# Designing a minibinder for a Sulfobacillus thioredoxin-like protein

The target is a thioredoxin-like fold domain-containing protein from Sulfobacillus.

Target sequence: MAFLSDRDRQTLAEMFRDLKFPVHLELFINPDQEWSQHAQGILSEVVGLMPDLLHLETYHLEKNRLLAALYGVTAVPCIILRDKNEDDSGIRIIGIPAGYEFAVLVEDILDVSTGRNRLREKSLHYIRNLERDITMQVFVTPT

Starting binder: NEVDPDMEDYFVVDVNLKPGSEFNILALQSALRNIMVALGLEDPEDFNEIAEKLLELADEFPDEDSVTIIIVIN

Predicted structure:
């Protein structure tokens, strides 16, 4: 069953021409859950467009509790992106990467692969000179 | 009346920044994209304004390891 339309495949192939370094996608799933199967289907089609640079590993959450704990994975489906050195990028994508979330996935893959930056110098200066750990939780609500 | 509509519509984004980490830019950019989607925004100017405001708010609480920020859509 095809999860990506022909138009989406063509658009994605054009965007993936900018890929530079390998990206490792690690997907945690519950294999009996339809949402996990859907996420796996989408990711399999995405990595298949550039198999030399995009790599997918799939893990059953229950069989990989220690690995899930290492990555802080508590809900499935969950996608982890690792860079060319297989280091954890810190990016987590939870749920089915469809609709607007698909665009986030694609842009995240490109960022990890290329190291590209969209931030203005004010933010870069702050981040480069950071002297302490910062954790932010941002809640977005319509009311 | 048994369900809080505000609780059902929450979208939560976690941002973790560490001194000297080469991944801080990647993590912040991904978080900002998710925030932009939740707010229905597409303009790169909004992306950077949100980024700068988040970092300013985090800097207002230098003794805190964790800061909670609430953005309300009107």
């Amino acid at each position: 069953m095809a999860f990506l339309s022909d138009r989406d495949r063509q658009t994605l192939a054009e965007m993936f021409r900018d890929l530079k370094f390998p990206v490792h996608l690690e997907l945690f799933i519950n294999p009996d859950q339809e949402w996990s199967q859907h996420a796996q289907g989408i990711l399999s089609e995405v990595v298949g467009l550039m198999p030399d640079l995009l790599h997918l590993e799939t893990y059953h959450l229950e069989k990989n509790r220690l690995l899930a704990a290492l990555y802080g994975v508590t809900a499935v489906p969950c996608i982890i992106l690792r860079d060319k050195n297989e280091d954890d990028s810190g990016i987590r994508i939870i749920g089915i990467p469809a609709g607007y979330e698909f665009a986030v996935l694609v842009e995240d893959i490109l960022d990890v692969s290329t190291g590209r930056n969209r931030l203005r110098e004010k933010s870069l200066h702050y981040i480069r000179n950071l002297e302490r750990d910062i954790t932010m939780q941002v809640f977005v609500t319509p009311t | 009346n048994e369900v809080d509509p505000d609780m059902e519509d929450y979208f939560v984004v976690d941002v973790n920044l560490k001194p000297g980490s080469e991944f801080n830019i990647l993590a912040l950019q991904s978080a900002l994209r998710n925030i932009m989607v939740a707010l229905g925004l597409e303009d790169p100017e909004d992306f950077n304004e949100i980024a700068e405001k988040l970092l300013e708010l985090a800097d207002e609480f230098p003794d805190e390891d964790s800061v909670t920020i609430i953005i309300v859509i009107n």

All structures and binding effects described here come from computation, not from measurement.

## Helix 3, strand 1 and nearby loops

What do Asn16Thr and Asn48Gln do to the starting binder?

Prediction: The design binds better and becomes the baseline. In strand 1, Thr16 keeps the hydrogen bond to target Thr135. In helix 3, the longer Gln48 still hydrogen-bonds to the backbone of target Arg118 and Arg120. Binder Leu17 and Lys18 gain packing on target Met136 and Asp133, so the benefit may come from a subtly better fit, though neither substitution can take the credit alone.

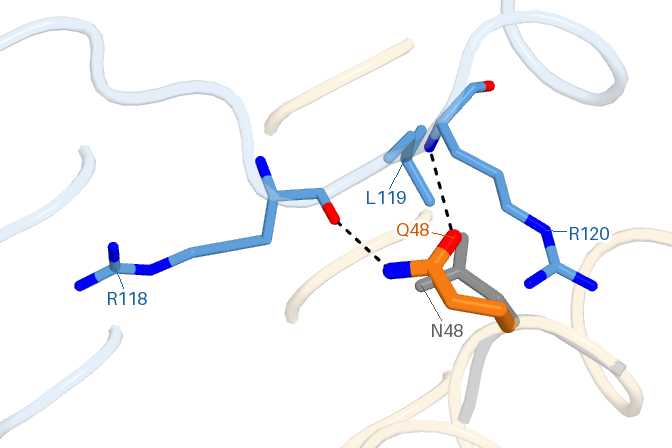
Asn48Gln beside target Arg118, Leu119 and Arg120, with the old side chain gray, the new one orange and target residues blue. In every panel, a dashed line is a polar contact in that particular model; the text goes by what most predictions agree on, which may be fewer bonds.

What happens with Gln48Trp and Asp65Tyr?

Prediction: The modelled interaction gets weaker, so the baseline stays. Trp48 still packs on target Leu119 and Arg120 but loses the hydrogen bond to the Arg120 backbone, plausibly because its ring cannot stand in for glutamine's flexible amide. Tyr65, in a loop, retains backbone bonding to target Thr135. Either substitution could be responsible.

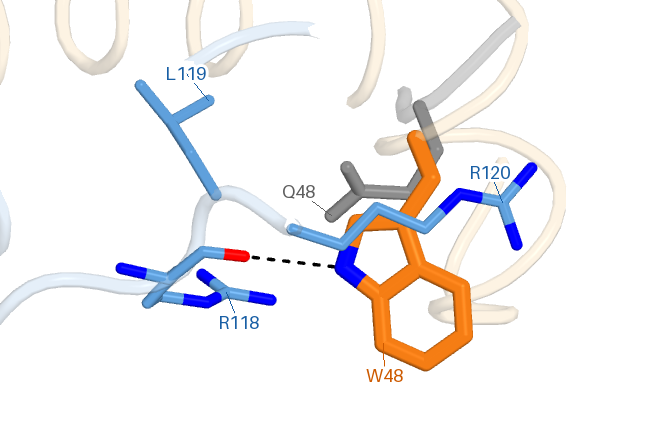
Gln48Trp with target Arg118, Leu119 and Arg120.

How does the binder respond to Lys18Val and Asp65Trp?

Prediction: It binds far worse, and both loop substitutions are dropped. Val18 packs on target Asp133 as lysine did, but without a complementary charge. Trp65 loses the backbone bond to target Thr135, and binder Pro62 and Glu64 lose theirs to target Arg132. The bulky ring may unsettle this loop.

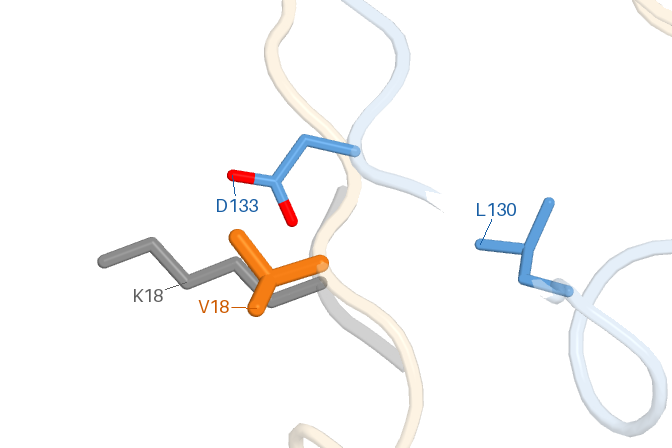
Lys18Val near target Leu130 and Asp133.

## Helix 2 and surrounding contacts

What is the effect of Arg33Val with Asp59Phe?

Prediction: Binding is about the same, and the baseline stands. In helix 2, Val33 keeps packing on target Val104 and Glu107. It gives up salt bridges to target Asp108 and Asp111 but also escapes the like charge of Arg118. In helix 3, Phe59 extends its packing from target Tyr126 to Asn129 and Leu130. These gains and losses may cancel.

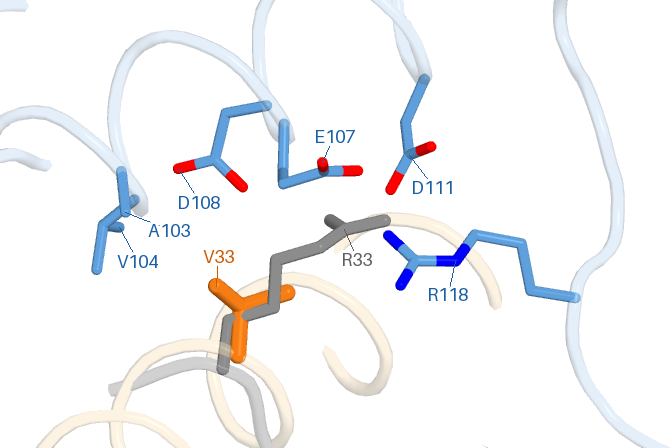
Arg33Val among target Val104, Glu107, Asp108, Asp111 and Arg118.

What about Leu39Val and Glu45Gln?

Prediction: The effect is neutral, and neither is kept. The smaller Val39 in helix 2 still reaches target Val140. In helix 3, Gln45 trades a salt bridge to target Arg120 for a hydrogen bond, suggesting that this charge is dispensable.

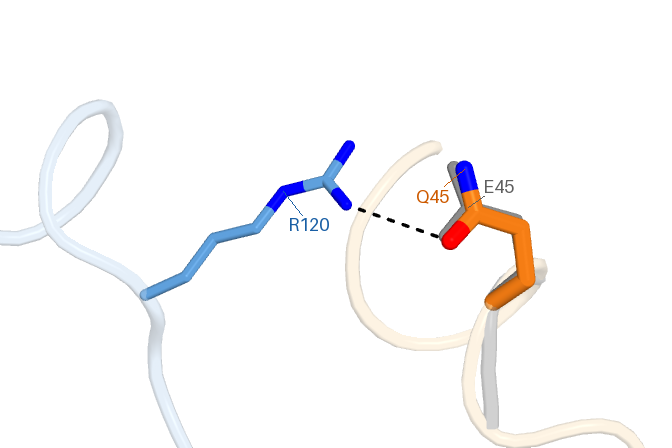
Glu45Gln next to target Arg120.

How do Tyr10Arg and Ile25Lys fare?

Prediction: The interaction hardly changes, so the baseline remains. Arg10, in a loop, packs on target Phe139 where tyrosine made a backbone bond to Val140. Lys25 in helix 2 loses target Leu119 but still packs on Asn117 and Leu124 and hydrogen-bonds to the Gly115 backbone. Lysine's hydrocarbon stem can probably do part of isoleucine's job.

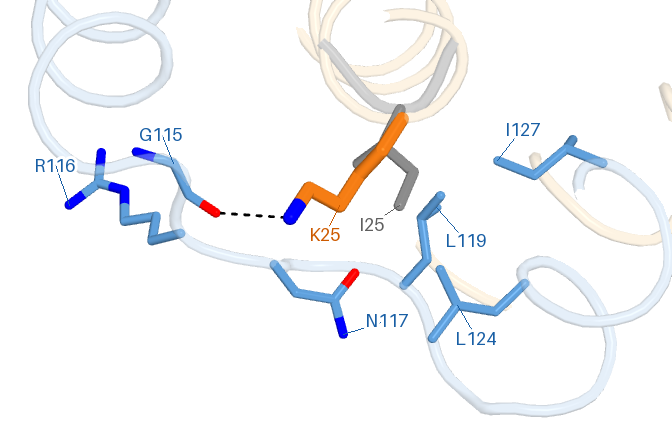
Ile25Lys with target Gly115, Asn117, Leu119 and Leu124.

What follows from Met7Ser and Glu45Lys?

Prediction: There is no real change, and the pair is set aside. Met7 in helix 1 only grazes target Pro142, and serine makes no lasting contact. Lys45 loses the salt bridge to target Arg120. Tolerance of even a charge reversal suggests that this bridge contributes little.

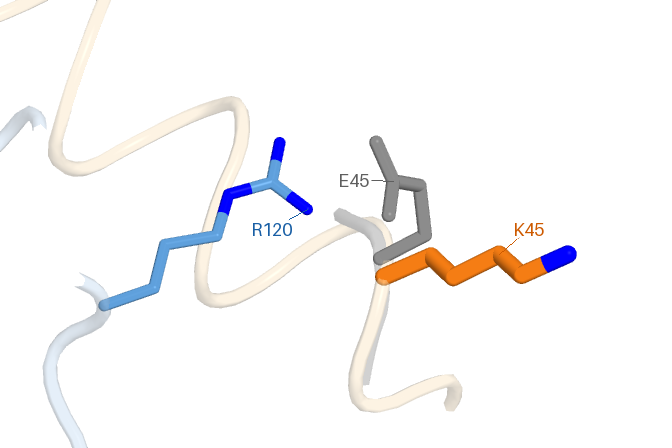
Glu45Lys and target Arg120.

What comes of Arg33Met with Ile73Met?

Prediction: The design binds about as well as the baseline, which is retained. Like valine, Met33 packs on target Val104 and Glu107 without arginine's attractions or repulsion. In strand 2, Met73 only brushes the end of the target chain, losing packing on Val140 and Pro142 and backbone bonding to Thr141. The contacts do not explain why this costs so little.

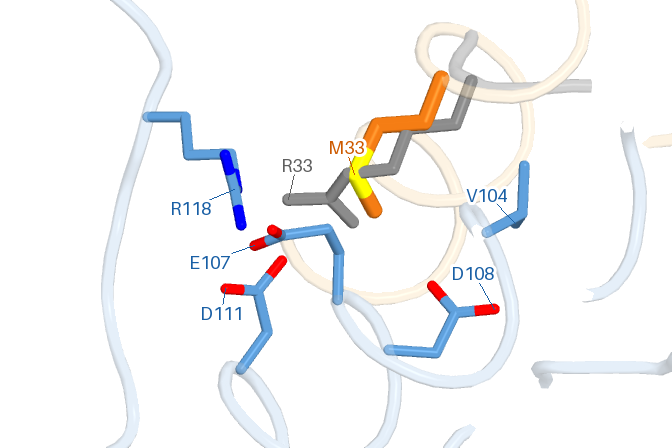
Arg33Met facing target Val104, Glu107, Asp108, Asp111 and Arg118.

What do Val12Thr and Leu28Met change?

Prediction: Binding stays level, and neither is carried forward. Thr12 in strand 1, shaped much like valine, still packs on target Phe139 and bonds to the Val138 backbone, but loses Val140. The flexible Met28 in helix 2 reaches beyond target Leu119 to Ile127 and Met136. This nonpolar patch seems to accommodate either leucine or methionine.

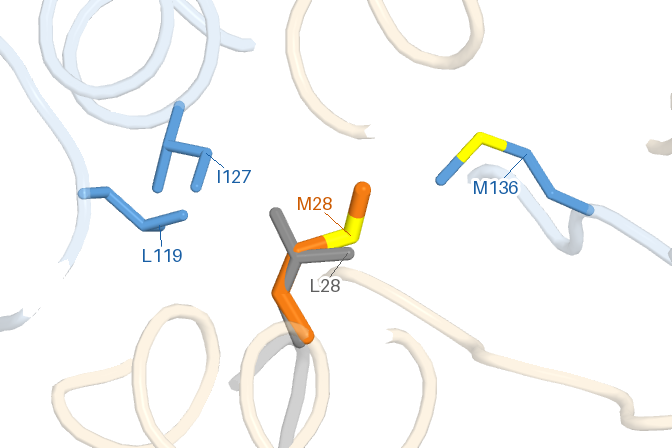
Leu28Met against target Leu119, Ile127 and Met136.

## Strand 2 and its flanks

What does Ile69Val do on its own?

Prediction: It makes little difference and is not adopted. Valine loses the packing on target Met136 but preserves backbone hydrogen bonds to Gln137 and Phe139. Both side chains are branched and suit a strand, so the pairing probably matters more than the missing carbon.

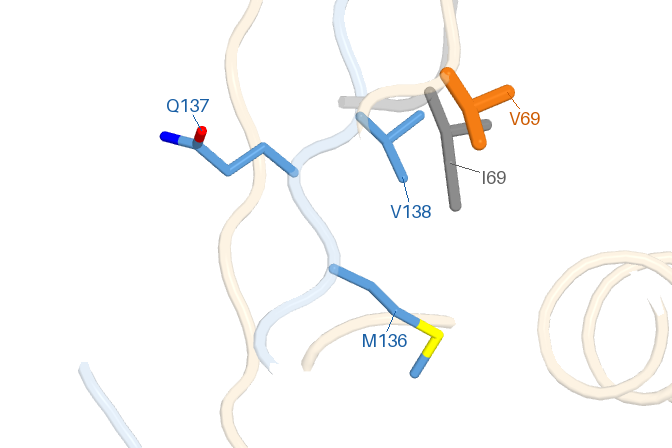
Ile69Val alongside target Met136, Gln137 and Val138.

And Asn74Asp, at the binder's C-terminus?

Prediction: It helps, and this design becomes the baseline. Asn74 has no stable target contact, and Asp74 only skims target Thr141, so direct contact does not explain the gain. The modelled pose shifts, however. Strand 2 slides along its partner strand, while binder Met7, Tyr10 and Phe11 gain packing on target Ala75, Phe139 and Ile93, respectively. Binder Leu17, Lys18 and Gln29 lose some packing. The benefit may be indirect.

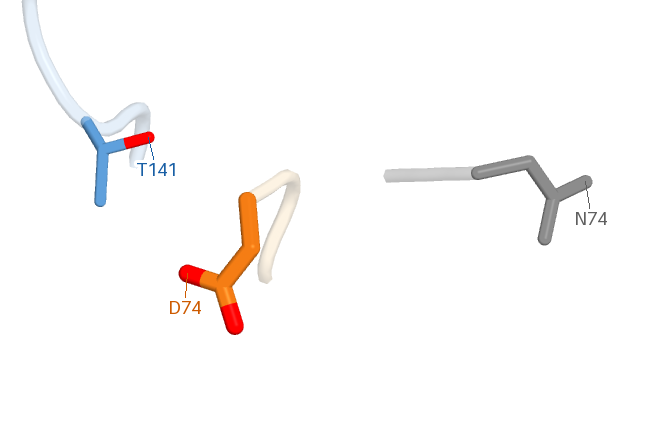
Asn74Asp near target Thr141, with the old binder laid onto the new pose.

How does the new baseline take Ile69Tyr?

Prediction: The interaction gets much weaker, and isoleucine stays. Ile69 now packs on target Met136 and makes backbone hydrogen bonds to Thr135 and Gln137. Tyrosine loses these and rests on target Phe139 instead, while binder Met7, Tyr10 and Phe11 also lose packing. Since valine is tolerated, the likely problem is a ring too large for the strand pairing.

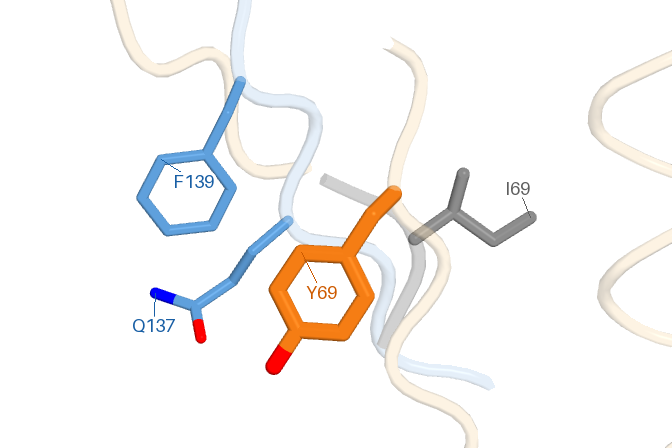
Ile69Tyr with target Gln137 and Phe139, the old binder laid onto the new pose.

What results from Glu52Gln and Asp65Tyr?

Prediction: The effect is strongly negative, and both are discarded. Gln52 in helix 3 still packs on target Lys122 but loses the salt bridge to Arg120. Tyr65 makes a backbone bond to target Thr135, whereas aspartate lightly touches Arg132 and Asp133. Binder Met7, Tyr10 and Phe11 again lose packing. Every step with an aromatic residue at binder position 65 is unfavorable, although none tests it alone.

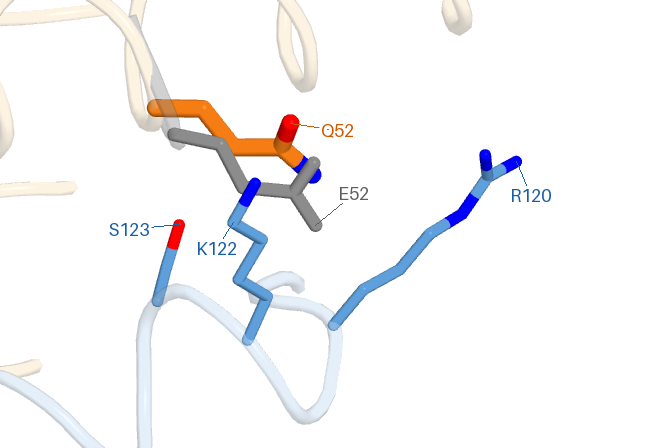
Glu52Gln beside target Arg120, Lys122 and Ser123.

What is the result of Ile71Val?

Prediction: Binding is essentially unchanged, as is the baseline. Val71 preserves both the backbone bonds to target Gln137 and Phe139 and the packing on Val138. The smaller branched side chain appears sufficient.

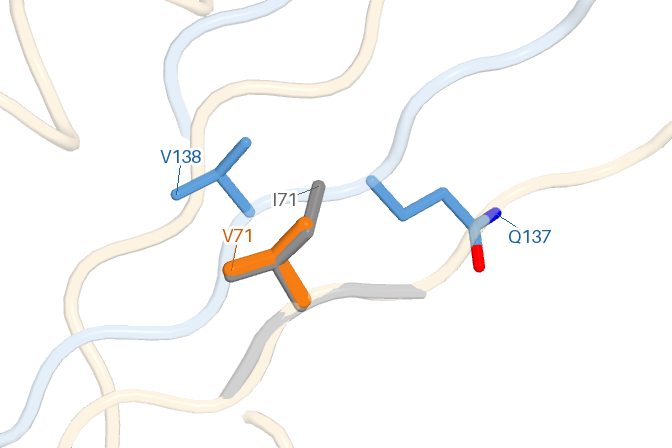
Ile71Val by target Gln137 and Val138.

## Helix 3, its following loop and the outer contacts

What does shortening a side chain through Glu52Asp do?

Prediction: The effect is roughly neutral, so glutamate stays. Asp52 loses the salt bridge to target Arg120 and the packing on Lys122, but hydrogen-bonds to Ser123, as binder Gln48 now does too. These bonds may compensate. Losing the bridge is therefore unlikely to explain the previous large decline by itself.

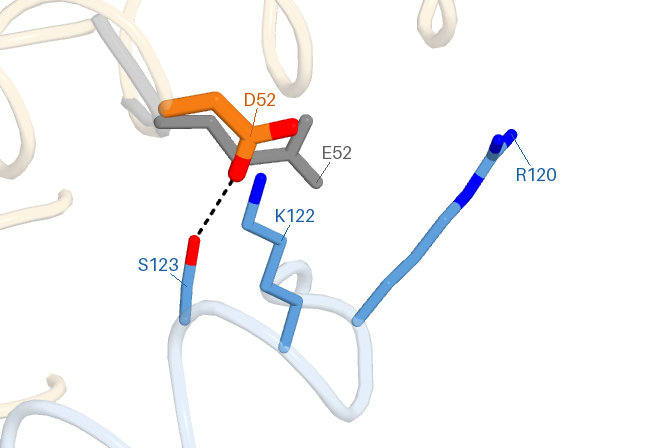
Glu52Asp with target Arg120, Lys122 and Ser123.

How about Pro62Arg?

Prediction: The design binds much as before, and the substitution is not kept. Pro62 makes only glancing contact with target Arg132, whereas Arg62 hydrogen-bonds to it through the binder backbone. Meanwhile, binder Thr16 exchanges its bond to target Thr135 for a backbone bond to Gly90. The new charge finds no partner, which may be why nothing is gained.

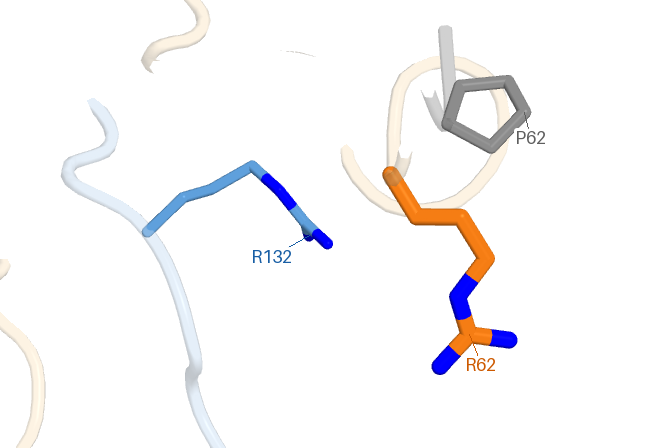
Pro62Arg next to target Arg132.

What happens with Asp6Phe and Thr68Asn?

Prediction: The pair hurts, leaving the baseline in place. Phe6 in helix 1 packs on target Phe139, where aspartate has no steady contact. Asn68 in strand 2 also meets Phe139, replacing threonine's packing on target Thr135, and binder Lys18 loses its salt bridge to target Asp133. Asparagine suits strands less well than threonine and may disturb the pairing, but the two substitutions cannot be separated.

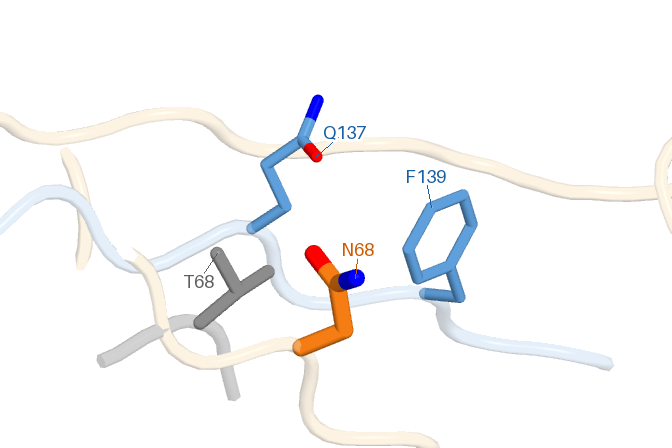
Thr68Asn near target Gln137 and Phe139, with the old binder laid onto the new pose.

## The interface as a whole

The best design carries Asn16Thr, Asn48Gln and Asn74Asp. It is predicted to bind far better than the starting binder, with a confidently modelled interface.

Final binder: NEVDPDMEDYFVVDVTLKPGSEFNILALQSALRNIMVALGLEDPEDFQEIAEKLLELADEFPDEDSVTIIIVID

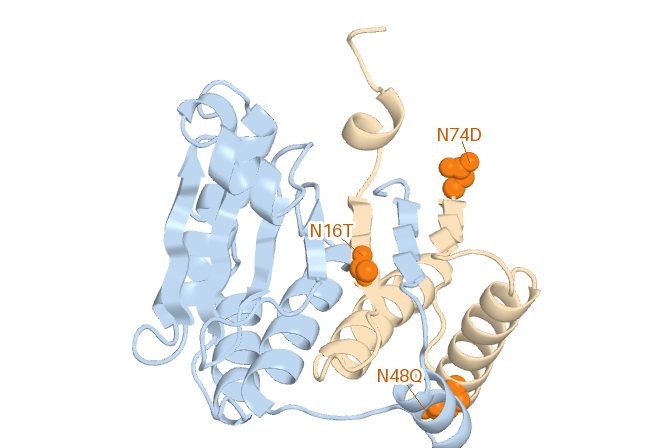
The whole final complex, with the target pale blue, the binder pale orange and side chains that differ from the start as orange spheres.

The predictions favor a binder whose two strands pair with the target backbone from Asp133 to Thr141. Compact, branched nonpolar residues suit binder positions 69 and 71, beside target Met136 and Val138. Binder Phe11 lies on a largely nonpolar patch including target Ile93, Ile96 and Val104, while Ile25, Leu28 and Phe47 cover target Leu119, though Phe11 and Phe47 are never varied.

Among polar residues, the predictions favor threonine at binder position 16 together with glutamine at 48, bonding to target Thr135 and the Arg118 and Arg120 backbone, plus aspartate at 74. The salt bridges from binder positions 33, 45 and 52 appear replaceable, and extra packing alone does not ensure a gain.

The clearest thing to avoid is tyrosine at binder position 69. Aromatic residues at 65 are also suspect, as are Gln48Trp, Lys18Val, Glu52Gln, Asp6Phe and Thr68Asn, although each appears only as half of a pair predicted to bind worse.